# Side-chain swaps in a minibinder against a bacterial DUF1428 protein

The surface covered by the binder combined helices, strands and a long loop of the target, a bacterial DUF1428 domain-containing protein. The binder was a helical chain of 70 residues. All structures and binding outcomes here were computed predictions, not measurements.

Target: MAYYDFAVIPVRTSNLAAYRKMVKQGAAAWKRCGALEYVEAIGDGLTPGKRTSFPRSVKAKPDETVGVALLKFKNKAARNKAWKLIMKDPFMNQFDGKTMPFDGKRMFFGGFKPIGGF

Starting binder: NISQKMIKKIQDMLDNGEYLTKEQQKKLRKIALDAIDYIEEHGTKKELDELYDLIIPDYMAIIKGYVNNQ

Computed backbone of the complex, before any changes:
Amino acid sequence: MAYYDFAVIPVRTSNLAAYRKMVKQGAAAWKRCGALEYVEAIGDGLTPGKRTSFPRSVKAKPDETVGVALLKFKNKAARNKAWKLIMKDPFMNQFDGKTMPFDGKRMFFGGFKPIGGF
Amino acid sequence: NISQKMIKKIQDMLDNGEYLTKEQQKKLRKIALDAIDYIEEHGTKKELDELYDLIIPDYMAIIKGYVNNQ
Repeated sequence: MAYYDFAVIPVRTSNLAAYRKMVKQGAAAWKRCGALEYVEAIGDGLTPGKRTSFPRSVKAKPDETVGVALLKFKNKAARNKAWKLIMKDPFMNQFDGKTMPFDGKRMFFGGFKPIGGF
Repeated sequence: NISQKMIKKIQDMLDNGEYLTKEQQKKLRKIALDAIDYIEEHGTKKELDELYDLIIPDYMAIIKGYVNNQ
């Protein structure tokens, strides 16, 4: 049965060009690593709402939009193998750990089993 | 033991939103890959699944965190 990874990410609006470049390179890498699907999408008119919402879920700042990411794999074994392969892929060599604080605590993600659909 | 201390330090850095240098990222990848190889050879399917659930968040955070800091 197929297996999915989903992520919700705050994305600074001024960084969208760099984000799109990473997605293009990532798409090639994930395909090499055996992903069946890889989709990144950016929010369109998302509202904060009063209780929960995509912007609230990641504490989106005024200069941020919300991105969502999907990876689909044949099964969990294939998903695990793909993550092993991506760690060896040249795609991972582009990430420069400069001195700026890493605000990764606002994003979240996890693995999911499908329960229906086509 | 020294590898376990390094893994915990790196995970604490990611949890606190701290930067990983390219050198630290390479070391994390080597440690993760060596652990995967070991559990593939000597562990159960459950242990392997648990190992991946431990390490995958680190790599998602590296990927997405880099873009947000540009």

Each step changed the parent sequence, meaning the best design so far, and was compared with it. Swapped positions always belong to the binder.

## The first loop and the flanking contacts

The first step made three swaps: Y to W at position 19, I to L at 36 and E to Y at 40. Binder Y19 had rested on the target loop from G97 to M100, while I36 touched target K84 and E40 formed a salt bridge with it. Predicted affinity fell. L36 still met K84, but W19 found no steady partner and Y40 could not supply the salt bridge. Either loss may have contributed.

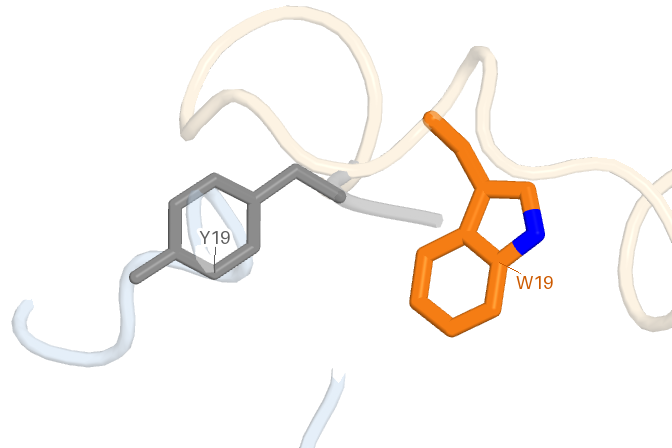
Y to W at position 19, with no target residue near enough to draw; close-ups show old side chains in gray, new ones in orange and target residues in blue. Dashes in these pictures mark polar contacts in a single prediction; the text counts only contacts that most of the models share.

The next step paired L to M at position 33, beside target M87 and K88, with D to E at 49, which touched target K76 and hydrogen-bonded to N80. The modelled interaction got weaker. M33 kept the same neighbors, while E49 formed a salt bridge with K76 but left N80. The binder shifted and lost a backbone hydrogen bond to target G97, perhaps because the longer side chains fitted less comfortably.

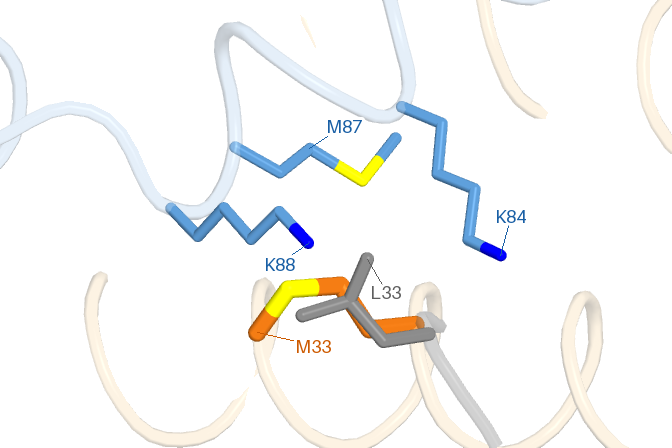
L to M at position 33, with target K84, M87 and K88.

L to F at position 20 came with Y to E at 66. L20 had made that backbone bond to G97, and Y66 lay against target F95. Predicted binding was about the same. The binder moved and both new residues only grazed the target, suggesting that neither old contact was essential. The parent sequence was retained.

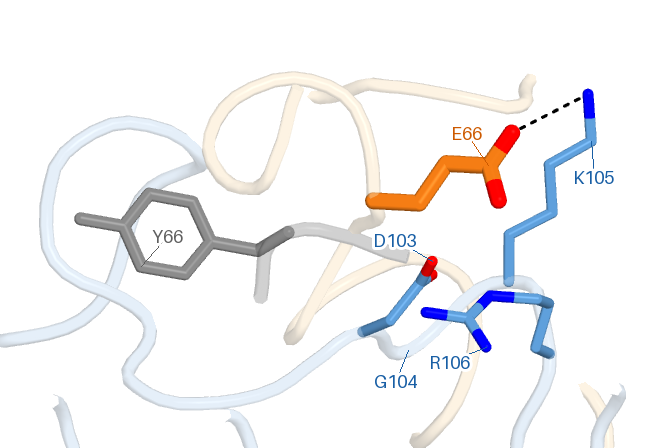
Y to E at position 66, with target D103, G104, K105 and R106.

## The third helix and the hydrophobic patch

D to Y at position 58 and N to E at 68 replaced third-helix residues with no steady target contact. Predicted affinity rose, and this became the parent sequence. Neither new side chain had a steady partner either, although binder I62 now reached target M100. The direct contacts did not explain the gain.

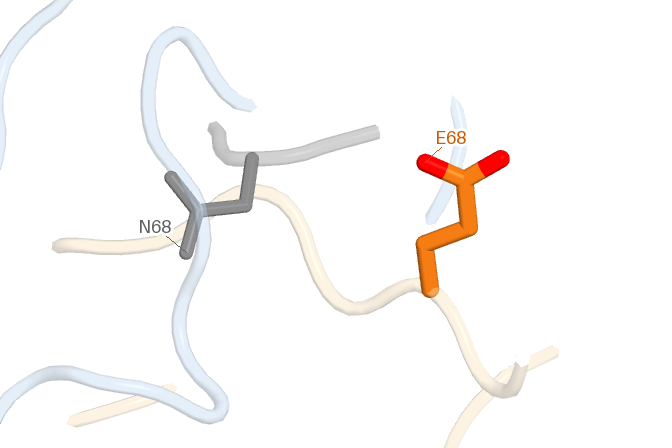
N to E at position 68, with no target residue near enough to draw.

A single swap, M to D at position 60, replaced a side chain lying against target W83 and F109. Predicted binding was much weaker. D60 touched only F109, and the binder shifted, pulling its I55 and I62 away from their hydrophobic partners. A short, charged group probably paid heavily for shedding water beside these aromatic rings.

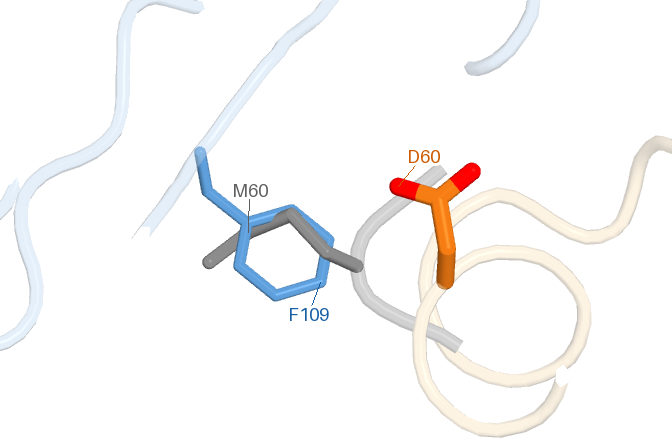
M to D at position 60, with target F109.

M to D at position 60 was then combined with Y to F at 52, next to target N80, and I to V at 63, which contacted target W83, F91, M92 and F95. This design was expected to be a far weaker binder. F52 stayed by N80, but in the shifted complex D60 had no steady contact and V63 reached only M92. Since D60 alone had caused a large predicted loss, the other swaps could not be judged.

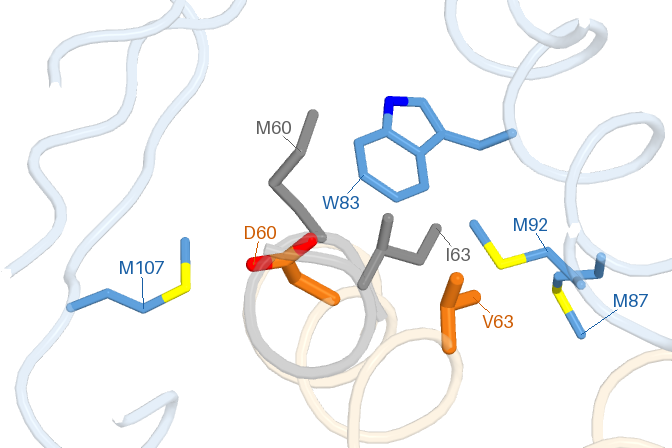
I to V at position 63 and M to D at 60, with target W83, M87, M92 and M107.

Another step brought Y to W at position 52, I to L at 62 and K to E at 64. Y52 had touched target N80, and I62 target F95 and M100. K64 had lain along target I9 and M107 and paired with target E40. Predicted affinity fell sharply. W52 spread onto target W83, K84 and M87, but the binder shifted, L62 lost contact and E64 merely brushed the target loop. Repulsion from target E40 was one plausible cause.

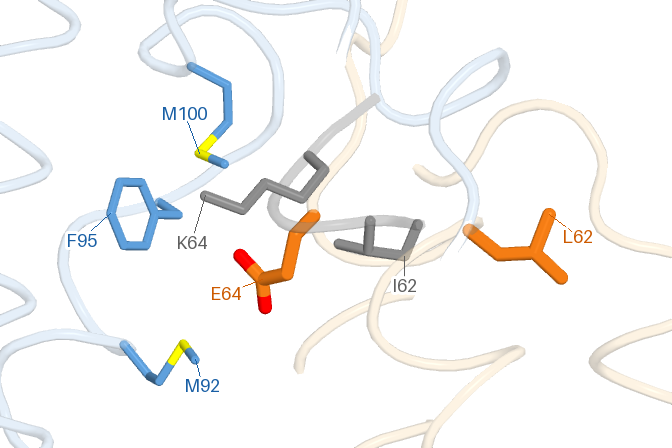
K to E at position 64 and I to L at 62, with target M92, F95 and M100.

L to K at position 20, Y to F at 52 and K to Y at 64 followed. L20 had only skimmed target D96 and G97, while Y52 and K64 had the contacts just described. The modelled interaction got stronger, and all three swaps were carried forward. K20 had no steady partner, but F52 added target W83 and K84. Y64 kept target I9 and M107, reached target Y19 and M22, and hydrogen-bonded to target E40. Broader nonpolar contact may have helped, though no swap could be credited alone.

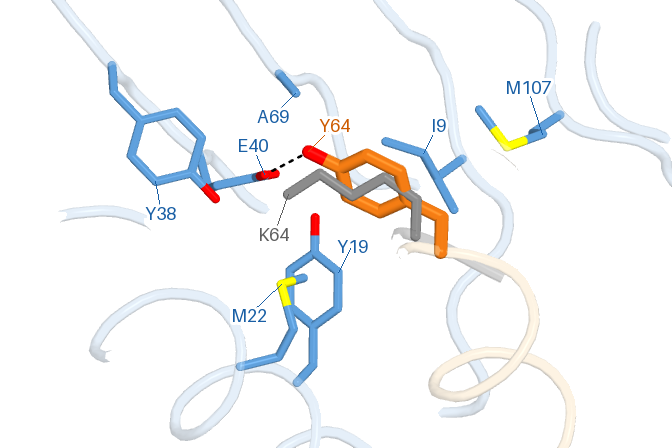
K to Y at position 64, with target I9, Y19, M22, Y38, E40, A69 and M107.

## The rim and the target loop

E to N at position 68 restored the starting residue where E68 had come to touch target P10 and form a salt bridge with R106. The swap was predicted to be harmless, but offered no gain and was not kept. N68 hydrogen-bonded to target P10 and N15, which may have compensated for the lost charge pair.

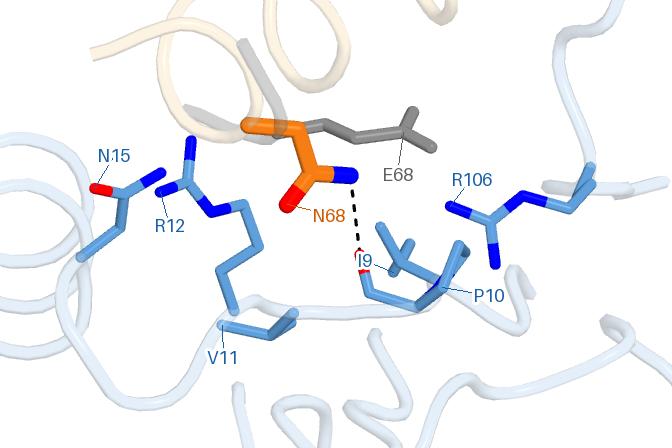
E to N at position 68, with target I9, P10, V11, R12, N15 and R106.

Y to L at position 19 removed a ring that now leaned on target F102. Predicted affinity held level, and the parent sequence stayed. L19 made only glancing contact with target M100, so the ring apparently contributed little.

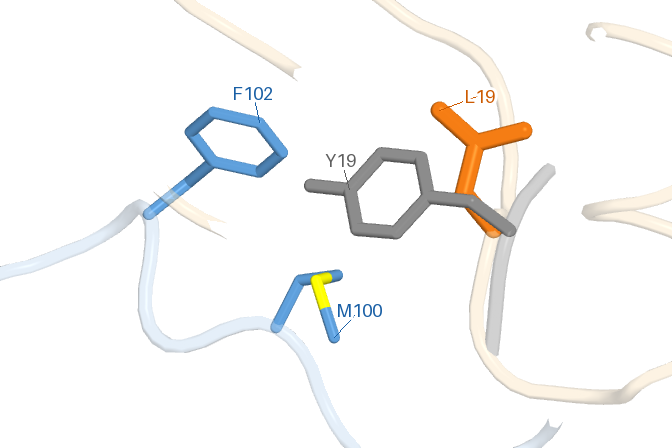
Y to L at position 19, with target M100 and F102.

The next swaps were Q to W at position 25, A to V at 61 and N to Q at 69. Q25 had hydrogen-bonded to the target backbone at G97 and K98, A61 sat against target F102 and K105, and N69 met target P101. Predicted binding was far weaker. W25 touched target M100 but lost the hydrogen bonds, while V61 and Q69 made only marginal contact. The added bulk may have disturbed the fit against the loop.

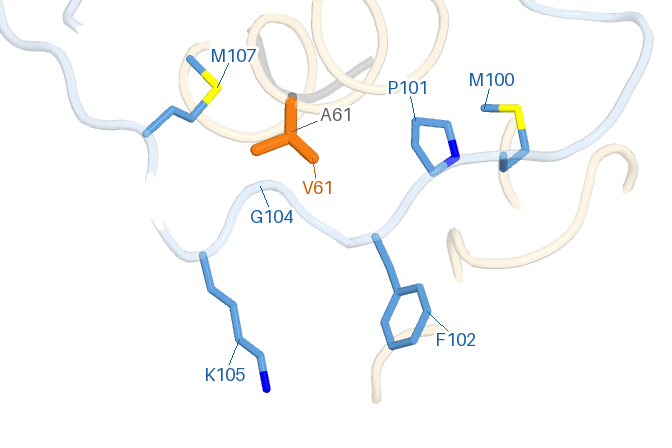
A to V at position 61, with target M100, P101, F102, G104, K105 and M107.

I to E at position 62 replaced a side chain resting on target F95 and M100. On its own, it was predicted to be very harmful. E62 found no steady partner, and the binder shifted and lost several loop contacts. As at position 60, a charge seemed poorly suited to hydrophobic neighbors.

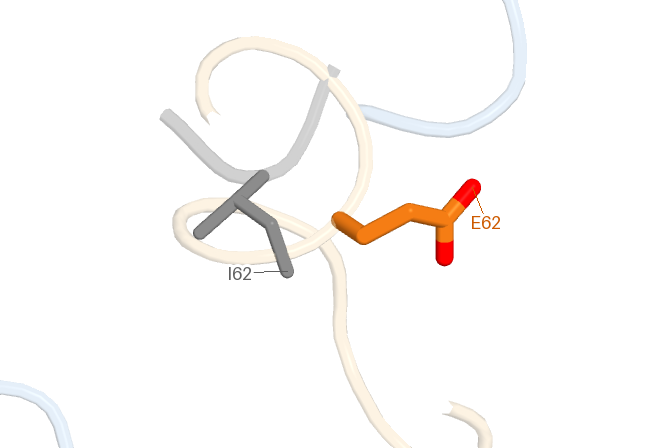
I to E at position 62, with no target residue near enough to draw.

E to S at position 40, Y to M at 66 and V to N at 67 came together. Binder E40 had paired with target K84, and Y66 touched target F95 and K98. V67 lay against target Y19 and M22, with a backbone bond to N15. The modelled interaction got much weaker. S40 lost the salt bridge, and as the binder shifted, M66 moved to target G97 and G104 while N67 only grazed K105. Since an earlier step had tolerated losing Y66, the polar residue at 67 was a plausible but unproven cause.

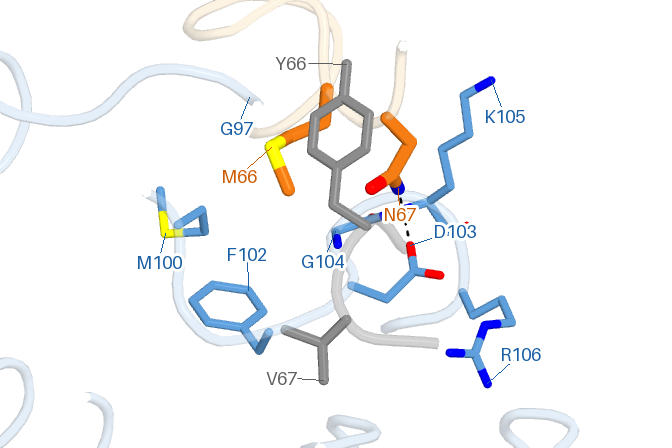
Y to M at position 66 and V to N at 67, with target G97, M100 and F102 through R106.

## Along the third helix

One step joined D to E at position 49, I to Y at 63 and E to M at 68. D49 had contacted target K76 and N80, I63 target M22, W83, F91, M92 and F95, and E68 target P10 and R106. Predicted affinity fell. E49 again paired with K76 and left N80, and M68 lost the R106 salt bridge. Y63 hydrogen-bonded to target W30 and Y38 but gave up W83, M92 and F95, possibly a poor exchange.

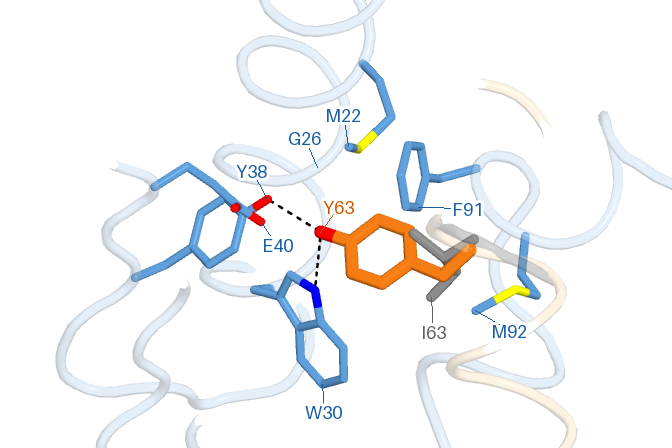
I to Y at position 63, with target M22, G26, W30, Y38, E40, F91 and M92.

P to D at position 57 changed a residue touching target F109. The result was expected to be a stronger binder and became the parent sequence. D57 still touched F109, while binder Q25 and R29 formed hydrogen bonds to the target backbone at F95 and M87. Proline lacks the amide hydrogen that a helix normally uses, so removing it may have let the helix settle better.

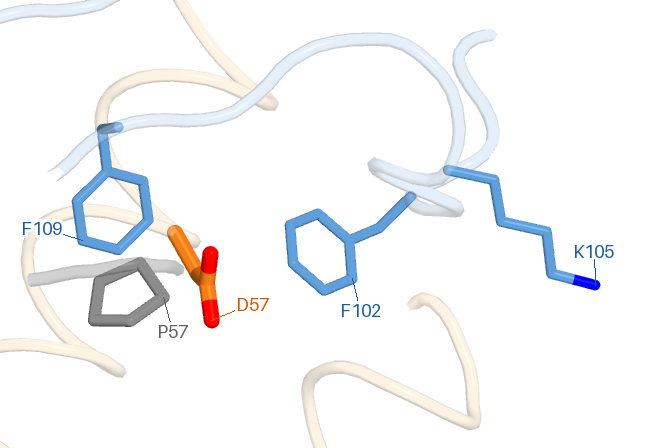
P to D at position 57, with target F102, K105 and F109.

Y to I at position 64 removed the ring that contacted target I9, Y19, M22 and M107 and hydrogen-bonded to target E40. Predicted binding was essentially unchanged, and Y64 was retained. I64 touched target I9 and F102, suggesting that nonpolar contact sufficed without the hydrogen bond.

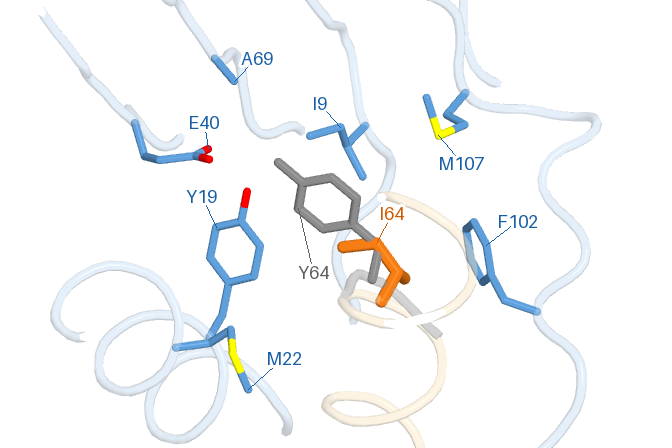
Y to I at position 64, with target I9, Y19, M22, E40, A69, F102 and M107.

## The interface as a whole

The best design came from the swap at position 57 and carried K20, F52, D57, Y58, Y64 and E68. Its predicted binding was far stronger than the starting design's, and its interface was modelled with confidence.

Final binder: NISQKMIKKIQDMLDNGEYKTKEQQKKLRKIALDAIDYIEEHGTKKELDELFDLIIDYYMAIIYGYVENQ

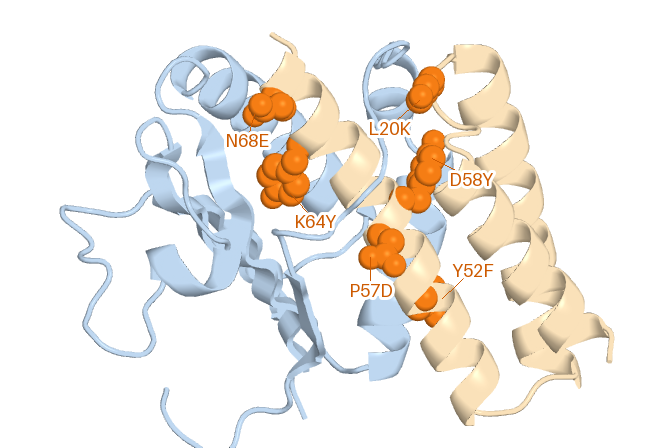
The final complex, with the target in pale blue, the binder in pale orange and side chains that differ from the start as orange spheres.

The predictions favored a hydrophobic third helix against the target's aromatic and methionine side chains. In the final model, binder M60 met target A7, M107 and F109, and I62 met M92 and F95. An acidic residue at either position was enough for a large predicted loss. Binder I56, Y59, I63 and V67 extended this nonpolar face, although none was tested alone. Position 64 accepted tyrosine or isoleucine, and position 57 did better with aspartate than proline.

At the edge, binder D37 and D49 paired with target K84 and K76, while Q25 and R29 bonded to the target backbone. Positions 19 and 68 each tolerated a substitution. Combined swaps gave more tentative warnings against glutamate at 49 or 64, a polar residue at 67, resizing 63, and added bulk beside the target loop.